# Reading an antibody interface on a KTSC domain

A glutamate on an exposed helix sat at the centre of this site, with a phenylalanine a turn before it and an arginine next door. The target was a KTSC domain-containing protein from Pseudomonadota, and the binder was an antibody Fv. All structures and binding effects here were computed, and none were measured.

Target sequence: MDRQSVVSSNLAEVGYDPNLETLEVQFKSGGIYQYFNVPAFMYERLMSADSLGRFFNTEIKGHYPEAKV

Starting Fv: VH: EVQLVESGGGLVKPGGSLKLSCAASGFTVSSAFMSWVRQTPEKRLEWVAMIGPILGFTYYPDSVKGRFTISRDNAKNTLYLQMSSLRSEDTAMYYCARQNSLFYFDYWGQGTLVTVSS VL: DIQMTQSPASQSASLGESVTITCLASQTDEYYFAWYQQKPGKSPQLLIYAASNLMDGVPSRFSGSGSGTKFSFKISSLQAEDFVSYYCQQSVGYEITFGGGTKLEIK

This is the structural model for those sequences.
Amino acid sequence: MDRQSVVSSNLAEVGYDPNLETLEVQFKSGGIYQYFNVPAFMYERLMSADSLGRFFNTEIKGHYPEAKV
Amino acid sequence: EVQLVESGGGLVKPGGSLKLSCAASGFTVSSAFMSWVRQTPEKRLEWVAMIGPILGFTYYPDSVKGRFTISRDNAKNTLYLQMSSLRSEDTAMYYCARQNSLFYFDYWGQGTLVTVSS
Amino acid sequence: DIQMTQSPASQSASLGESVTITCLASQTDEYYFAWYQQKPGKSPQLLIYAASNLMDGVPSRFSGSGSGTKFSFKISSLQAEDFVSYYCQQSVGYEITFGGGTKLEIK
């Protein structure tokens, strides 16, 4: 999945596919994970948040099915 | 300084259509969630449309879904609300509002009045 | 549809008193709660976000609290300029809902 670099202490890159409702995150620690059934408004909230890392940890991590890529 | 200025309100008969505009300054309209929120004569606040940043997906409550369309023109930095099949209960002051990623409305315009009456 | 019950609808009070406004939300476990002030002839202004955090420039006599389905907004030591209207807001998913409002009136 195409990803863009982000400014965050924890996240390196973020990508999203609105047709698959799938968020893909590359962490600065090196892991790449996909999060499924993520509605477009959640991606839009993440990318407009004051802290992407904090938003991700609070609103996305643990709230959606995930798989390591 | 963020400013939002609505226009296009007026008197319209039931079943009619009206397009509202919101000129934004001090920020890029496509960078934020933007909404239309109306205030009825009974002073109730009702959210009626939202457009997201980046992807520009649109969101509506069931009460206006299919009748109202939010859109934006990034070149003019302007938000729109196209209203059709208007009903008397759509009579309200319509505000353009900016919100953050947690959906709190941090900036509001002055409003434009829409009256739907025979 | 998300329902919000704000009470009271109106409240009379004297200068220097304290008042509490309550909102009951129809759903639990969402922490997207805010409080707005609206002066006559003006648009609403955000006072409190995330249930308890004051916006910059908001006097400390304003406070918010709550969790789950019950949220409270308190004004201590009422000033003349506080006798206006107040609204709560909840967001669940993409849906945004406001309380019915509370008008404070001076005795």
């Amino acid at each position: 999945m195409d990803r863009q670099s982000v400014v965050s202490s924890n996240l390196a890159e973020v990508g999203y596919d609105p047709n698959l409702e799938t968020l893909e995150v590359q962490f600065k620690s090196g892991g790449i994970y996909q999060y499924f059934n993520v509605p477009a408004f959640m991606y839009e909230r993440l990318m407009s948040a004051d802290s992407l890392g904090r938003f991700f940890n609070t609103e996305i991590k643990g709230h959606y099915p995930e798989a390591k890529v | 300084e963020v400013q939002l200025v609505e226009s296009g309100g007026g008197l319209v008969k039931p079943g009619g259509s009206l397009k509202l505009s919101c000129a934004a300054s001090g920020f890029t309209v496509s960078s934020a969630f933007m909404s239309w929120v109306r205030q009825t004569p009974e002073k109730r606040l009702e959210w009626v449309a939202m457009i997201g940043p980046i992807l520009g997906f649109t969101y509506y409550p069931d009460s206006v879904k299919g009748r109202f369309t939010i859109s934006r023109d990034n070149a003019k930095n302007t938000l729109y609300l196209q209203m059709s099949s208007l009903r008397s209960e759509d009579t309200a002051m319509y505000y353009c509002a900016r919100q953050n990623s947690l959906f709190y409305f941090d900036y509001w315009g002055q409003g434009t009045l829409v009256t739907v009456s025979s | 549809d998300i329902q919000m019950t704000q009470s009271p609808a109106s409240q009379s009070a004297s200068l220097g008193e304290s008042v509490t406004i309550t909102c009951l939300a129809s759903q639990t476990d969402e922490y997207y709660f805010a409080w707005y002030q609206q002066k006559p002839g003006k648009s609403p202004q955000l006072l409190i976000y995330a249930a308890s955090n004051l916006m910059d420039g908001v006097p400390s006599r304003f406070s918010g609290s709550g969790s789950g389905t019950k949220f409270s907004f308190k004004i201590s030591s009422l000033q003349a300029e506080d006798f206006v209207s107040y609204y709560c807001q909840q967001s669940v998913g993409y849906e945004i809902t406001f309380g019915g409002g509370t008008k404070l009136e001076i005795k």

H: and L: mark heavy- and light-chain residues, and target residues have no prefix. Numbering is sequential along each chain.

## CDR-H2 and the neighbouring loops

The first mutant put leucine in place of H:Gly52, which only grazed Glu44. The change was predicted to be roughly neutral for binding, so the starting design remained the parent, the best so far on which each mutant was built. Leucine packed against Ala40, Phe41 and Glu44, and the H:Ile54 backbone gained a hydrogen bond to Glu44. However, H:Phe57 and H:Tyr59 lost their hydrogen bonds to the target, which probably cancelled the gain.

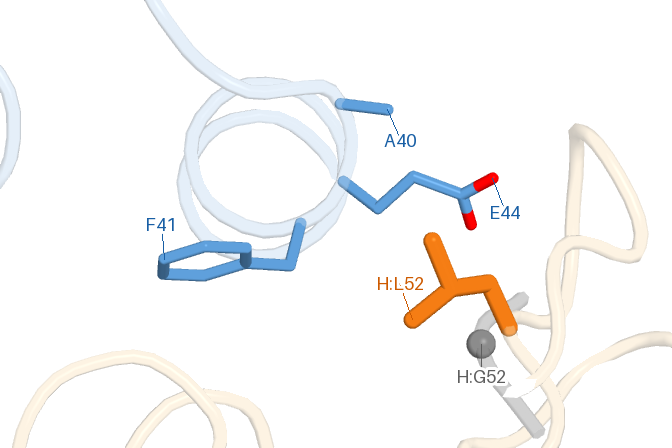
Leucine (orange) in place of H:Gly52 (gray), with target residues Ala40, Phe41 and Glu44 in blue. The close-ups each come from a single predicted structure, whose polar contacts are dashed; the description keeps to bonds found in a majority of the models.

Next came arginine in place of H:Tyr59 together with aspartate in place of H:Ser101. The tyrosine had rested on Phe41 and hydrogen-bonded to its backbone and to Glu44. The serine, in CDR-H3, had touched Arg45 and Ala49 and made a backbone hydrogen bond to Arg45. Predicted binding with the pair worsened sharply, leaving no reliable pose. Losing the aromatic ring may have mattered, but neither substitution was tested alone.

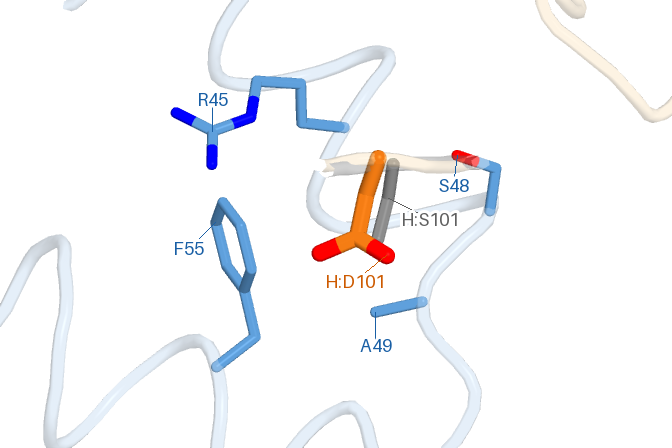
Aspartate in place of H:Ser101, near Arg45, Ser48, Ala49 and Phe55.

In CDR-L3, leucine went in place of L:Val92, which had no stable target contact. The modelled outcome for engagement of the target was essentially no change. Leucine found no lasting contact either and was not kept.

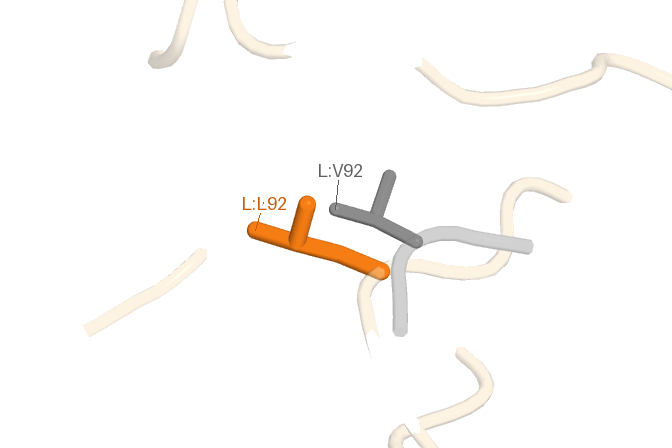
Leucine in place of L:Val92, with no target residue close enough to show.

Asparagine in place of H:Gly52 revisited the position at the edge of Glu44. Versus the parent, this mutant was predicted to bind far worse, and it could not be placed with confidence. Since the similarly sized leucine had been tolerated, burying a polar amide without suitable partners seemed a likelier problem than bulk.

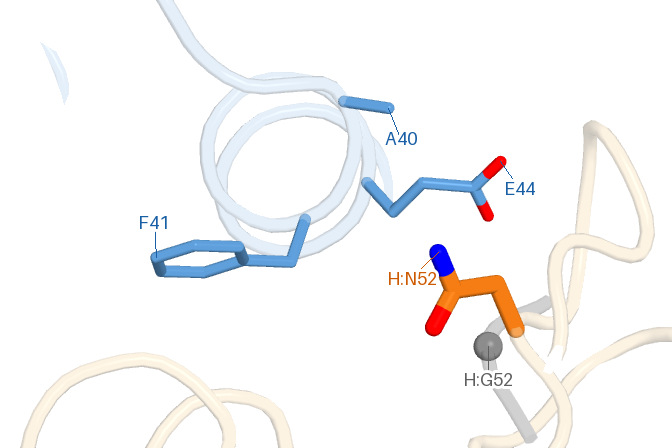
Asparagine in place of H:Gly52, beside Ala40, Phe41 and Glu44.

## Around Arg45 and Phe41

Tyrosine in place of H:Phe33 added a hydroxyl to a CDR-H1 ring that lay against Glu44 and Arg45. The change badly hurt predicted binding, and no dependable pose emerged. The ring tip may have been too enclosed to accommodate a hydroxyl.

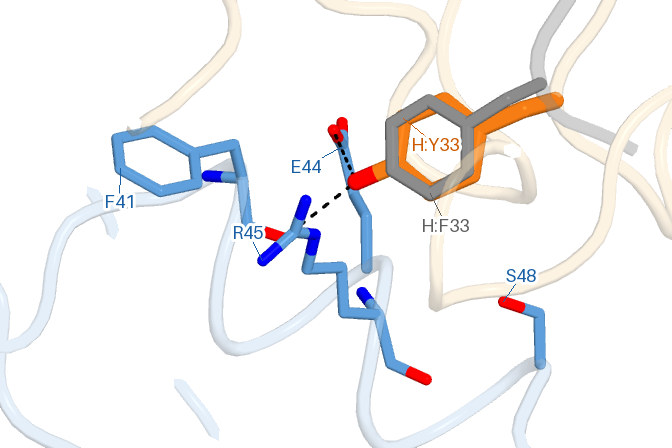
Tyrosine in place of H:Phe33, with Phe41, Glu44, Arg45 and Ser48.

Another mutant carried tyrosine in place of H:Ser101, the small residue against Arg45 and Ala49. Computed binding with this substitution improved, and the mutant became the parent. Tyrosine preserved the serine's contacts, including the backbone hydrogen bond, and also reached Ser48, Asp50 and Phe55. Its ring apparently covered surface that serine had left open.

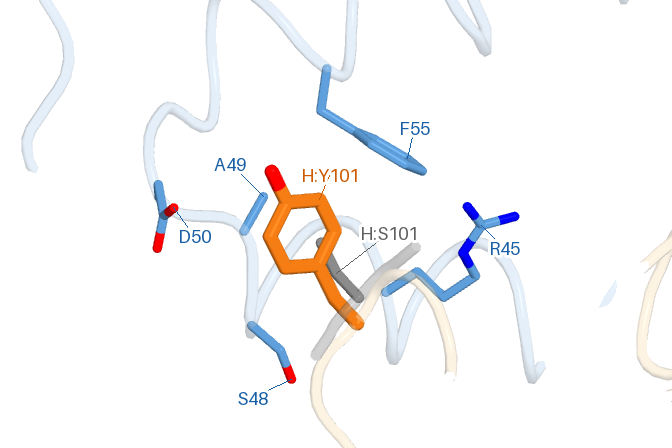
Tyrosine in place of H:Ser101, with Arg45, Ser48, Ala49, Asp50 and Phe55.

On that parent, leucine went in place of L:Gly93, which had just brushed Phe41. The predicted outcome for engagement was a loss, even though leucine did pack against Phe41. The contacts did not explain the result.

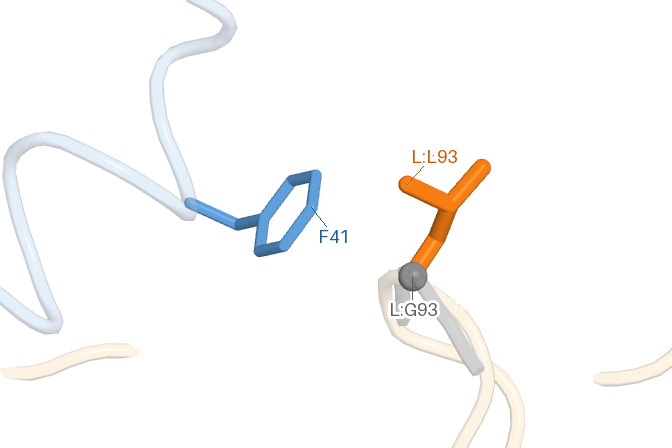
Leucine in place of L:Gly93, next to Phe41.

## The helix face under CDR-H2

Aspartate in place of H:Leu55 was combined with proline in place of L:Gly93. The leucine had sat against Tyr16 and Tyr43, while the glycine hardly reached Phe41. Versus the parent, the pair was expected to bind far worse, with no trustworthy pose. A charge against two aromatic rings could have been costly, as could a proline restricting CDR-L3, and the two effects could not be separated.

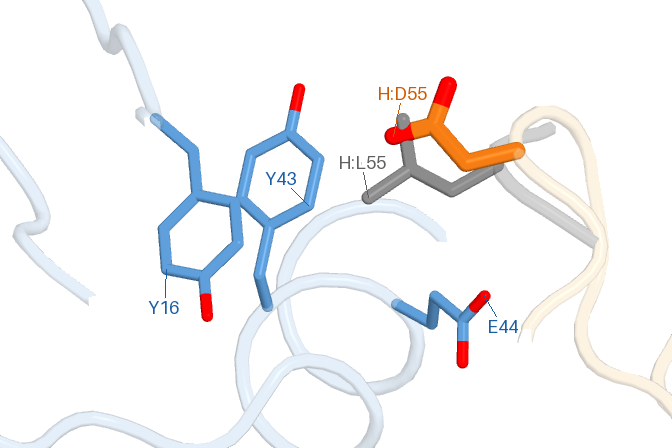
Aspartate in place of H:Leu55, laid onto the parent's pose beside Tyr16, Tyr43 and Glu44.

Valine in place of H:Tyr59 altered the residue that covered Phe41 and hydrogen-bonded to both it and Glu44. The change hurt modelled binding. Valine made no steady contact, and H:Tyr101 lost touch with Asp50. H:Ile54 picked up Glu44 and H:Leu55 picked up Ala40, but this seemingly did not make up for the missing tyrosine.

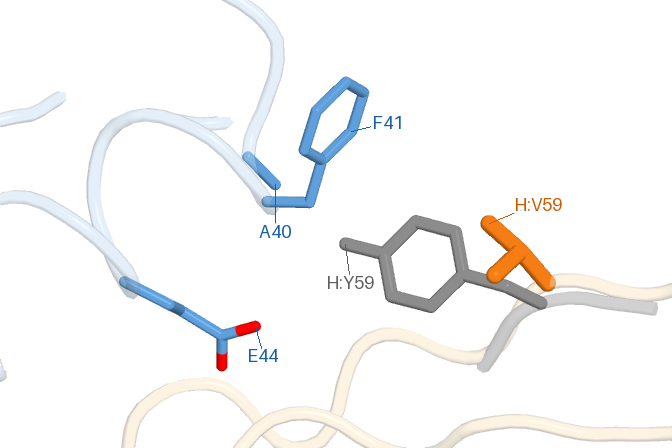
Valine in place of H:Tyr59, with Ala40, Phe41 and Glu44.

Leucine in place of H:Gly52, still only skimming Glu44, was then tried with H:Tyr101 present. Predicted binding with leucine improved, making this the new parent. Leucine again packed against Ala40, Phe41 and Glu44, and now the backbones of both H:Ile54 and H:Leu55 hydrogen-bonded to Glu44. H:Tyr59 gave up its hydrogen bonds, and H:Tyr101 its Asp50 contact.

Unlike in the first mutant, H:Phe57 did not lose a hydrogen bond. A fuller backbone grip on Glu44 may have tipped the balance, so that a substitution neutral in one background paid off in another.

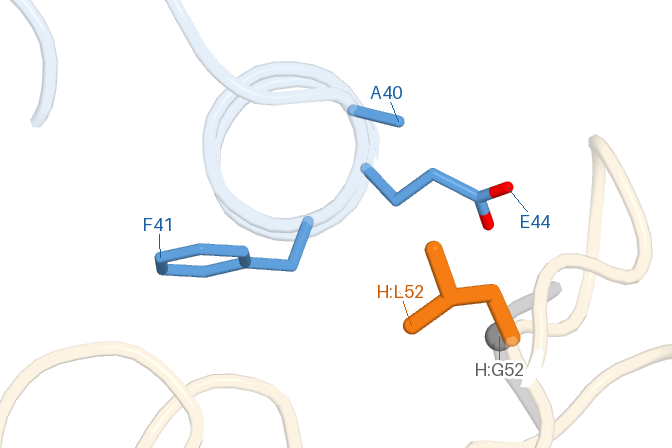
Leucine in place of H:Gly52, shown with Ala40, Phe41 and Glu44.

## Where CDR-H3 meets CDR-L3

Glutamate in place of H:Phe103 came with glutamine in place of L:Gly93. In this parent, the phenylalanine lay against Arg45 and the glycine backbone hydrogen-bonded to it. The computed outcome for engagement was a large loss, without a credible pose. A glutamate near arginine might suggest a salt bridge, but arginine also packs well against aromatic rings. Losing that packing was one possible cause, and the glutamine was another.

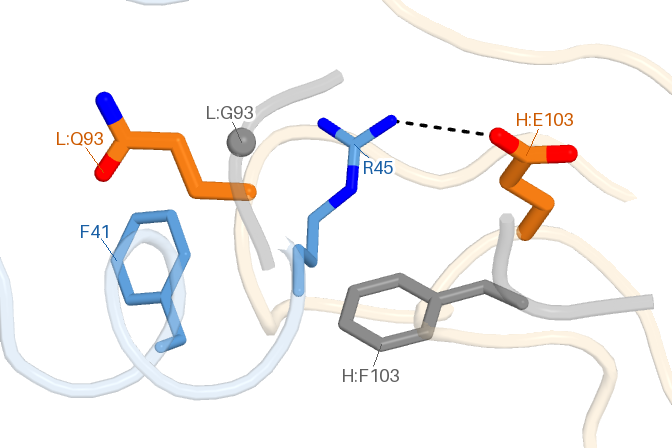
Glutamine in place of L:Gly93 and glutamate in place of H:Phe103, with Phe41 and Arg45.

## Around Glu44 and out to the periphery

Tryptophan went in place of H:Ile54, which touched Glu44 and Met47 and made a backbone hydrogen bond to Glu44. Versus the parent, the mutant was predicted to bind worse. Tryptophan retained the Glu44 interactions but lost Met47, suggesting that a compact aliphatic side chain fitted the methionine better than a broad ring.

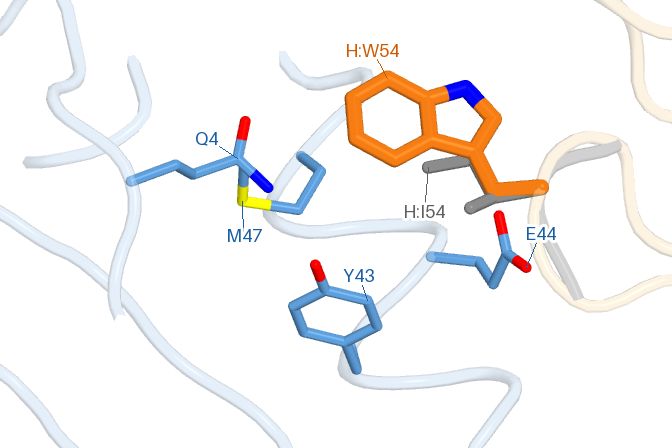
Tryptophan in place of H:Ile54, with Gln4, Tyr43, Glu44 and Met47.

Lysine in place of H:Pro53 was paired with threonine in place of L:Gly93. Proline had leaned on Glu44, and the glycine backbone had bonded to Arg45. The double change helped predicted binding, and both substitutions were carried forward.

Lysine hydrogen-bonded to Ser48 and, through its backbone, to Glu44, plausibly using the amide NH that proline lacks. Threonine packed against Phe41, while the L:Val92 backbone took over the bond to Arg45. H:Phe103 also reached Phe41, and H:Phe33 shifted from Arg45 to Ser48. Neither substitution could be credited alone.

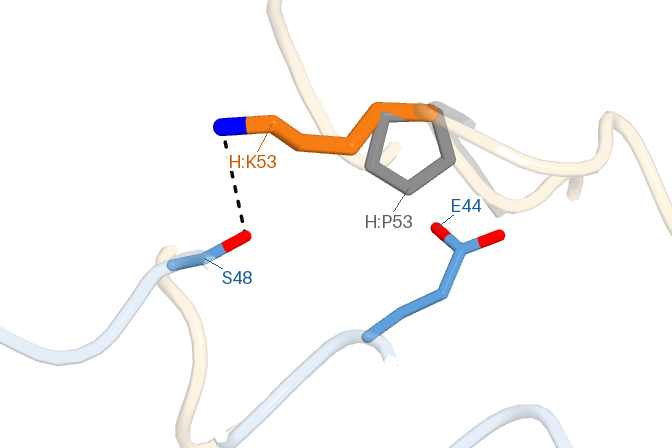
Lysine in place of H:Pro53, with Glu44 and Ser48.

Lysine was then put in place of H:Leu52, which nestled against Ala40, Phe41 and Glu44. Modelled binding with lysine worsened greatly, and the pose became uncertain. As with asparagine, the likely reason was a polar group in a space suited to hydrocarbon, despite the nearby opposite charge.

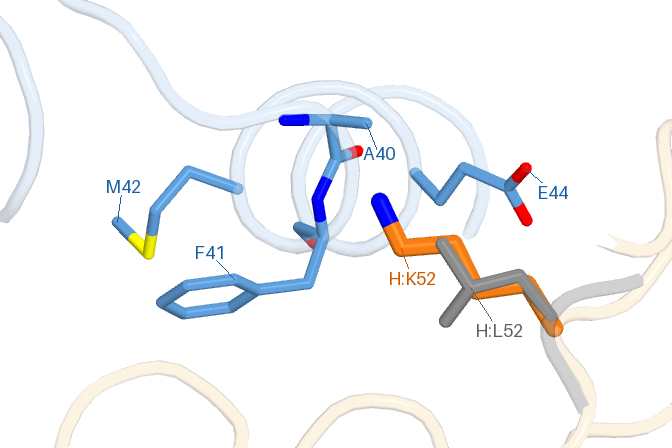
Lysine in place of H:Leu52, laid onto the parent's pose with Ala40, Phe41, Met42 and Glu44.

Serine in place of H:Thr28 in CDR-H1 accompanied phenylalanine in place of H:Tyr104 in CDR-H3. Neither original residue had a persistent target contact. The predicted outcome for engagement was a loss, so the parent stayed. The replacements made no steady contact either, leaving the cause unexplained.

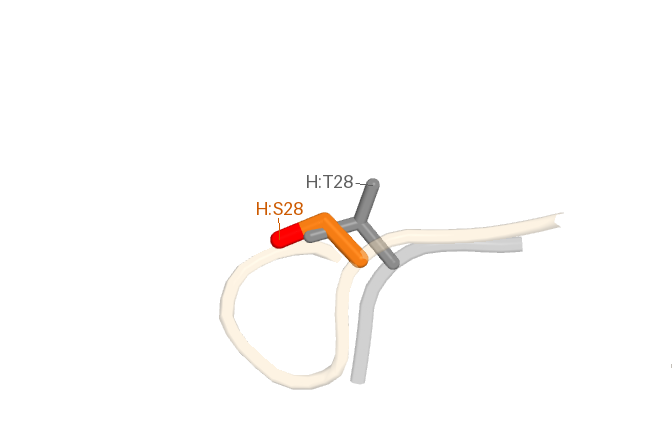
Serine in place of H:Thr28, with no target residue near enough to draw.

## The whole interface

The best design carried H:Leu52, H:Lys53, H:Tyr101 and L:Thr93, and was predicted to bind far better than the start, with a confidently modelled interface.

Final Fv: VH: EVQLVESGGGLVKPGGSLKLSCAASGFTVSSAFMSWVRQTPEKRLEWVAMILKILGFTYYPDSVKGRFTISRDNAKNTLYLQMSSLRSEDTAMYYCARQNYLFYFDYWGQGTLVTVSS VL: DIQMTQSPASQSASLGESVTITCLASQTDEYYFAWYQQKPGKSPQLLIYAASNLMDGVPSRFSGSGSGTKFSFKISSLQAEDFVSYYCQQSVTYEITFGGGTKLEIK

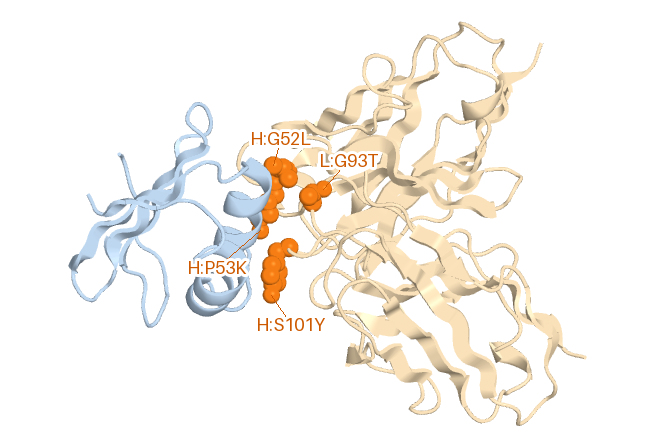
The final complex, with the target pale blue, the binder pale orange and side chains that differ from the start as orange spheres.

The predictions favored holding the target's central charges with backbone hydrogen bonds and surrounding them with nonpolar packing. Glu44 was held by the backbones of H:Lys53, H:Ile54 and H:Leu55, and Arg45 by those of H:Tyr101, H:Leu102, L:Ser91 and L:Val92.

Aliphatic side chains suited CDR-H2, with H:Leu52 over Ala40 and Phe41, H:Ile54 on Met47, and H:Leu55 against Tyr16 and Tyr43. Aromatics covered much of the rest: H:Phe33 on Glu44, H:Tyr59 on Phe41, H:Phe103 on Phe41 and Arg45, and H:Tyr101 reaching Phe55. Threonine at L:93 was favored only as tested, alongside H:Lys53.

The predictions argued against polar or charged side chains at H:52, a hydroxyl on H:Phe33, tryptophan at H:54, leucine at L:93 and trimming H:Tyr59 to valine. Swapping a hydrophobic contact for a seemingly complementary charge also fared badly, although most of that evidence came from double mutants.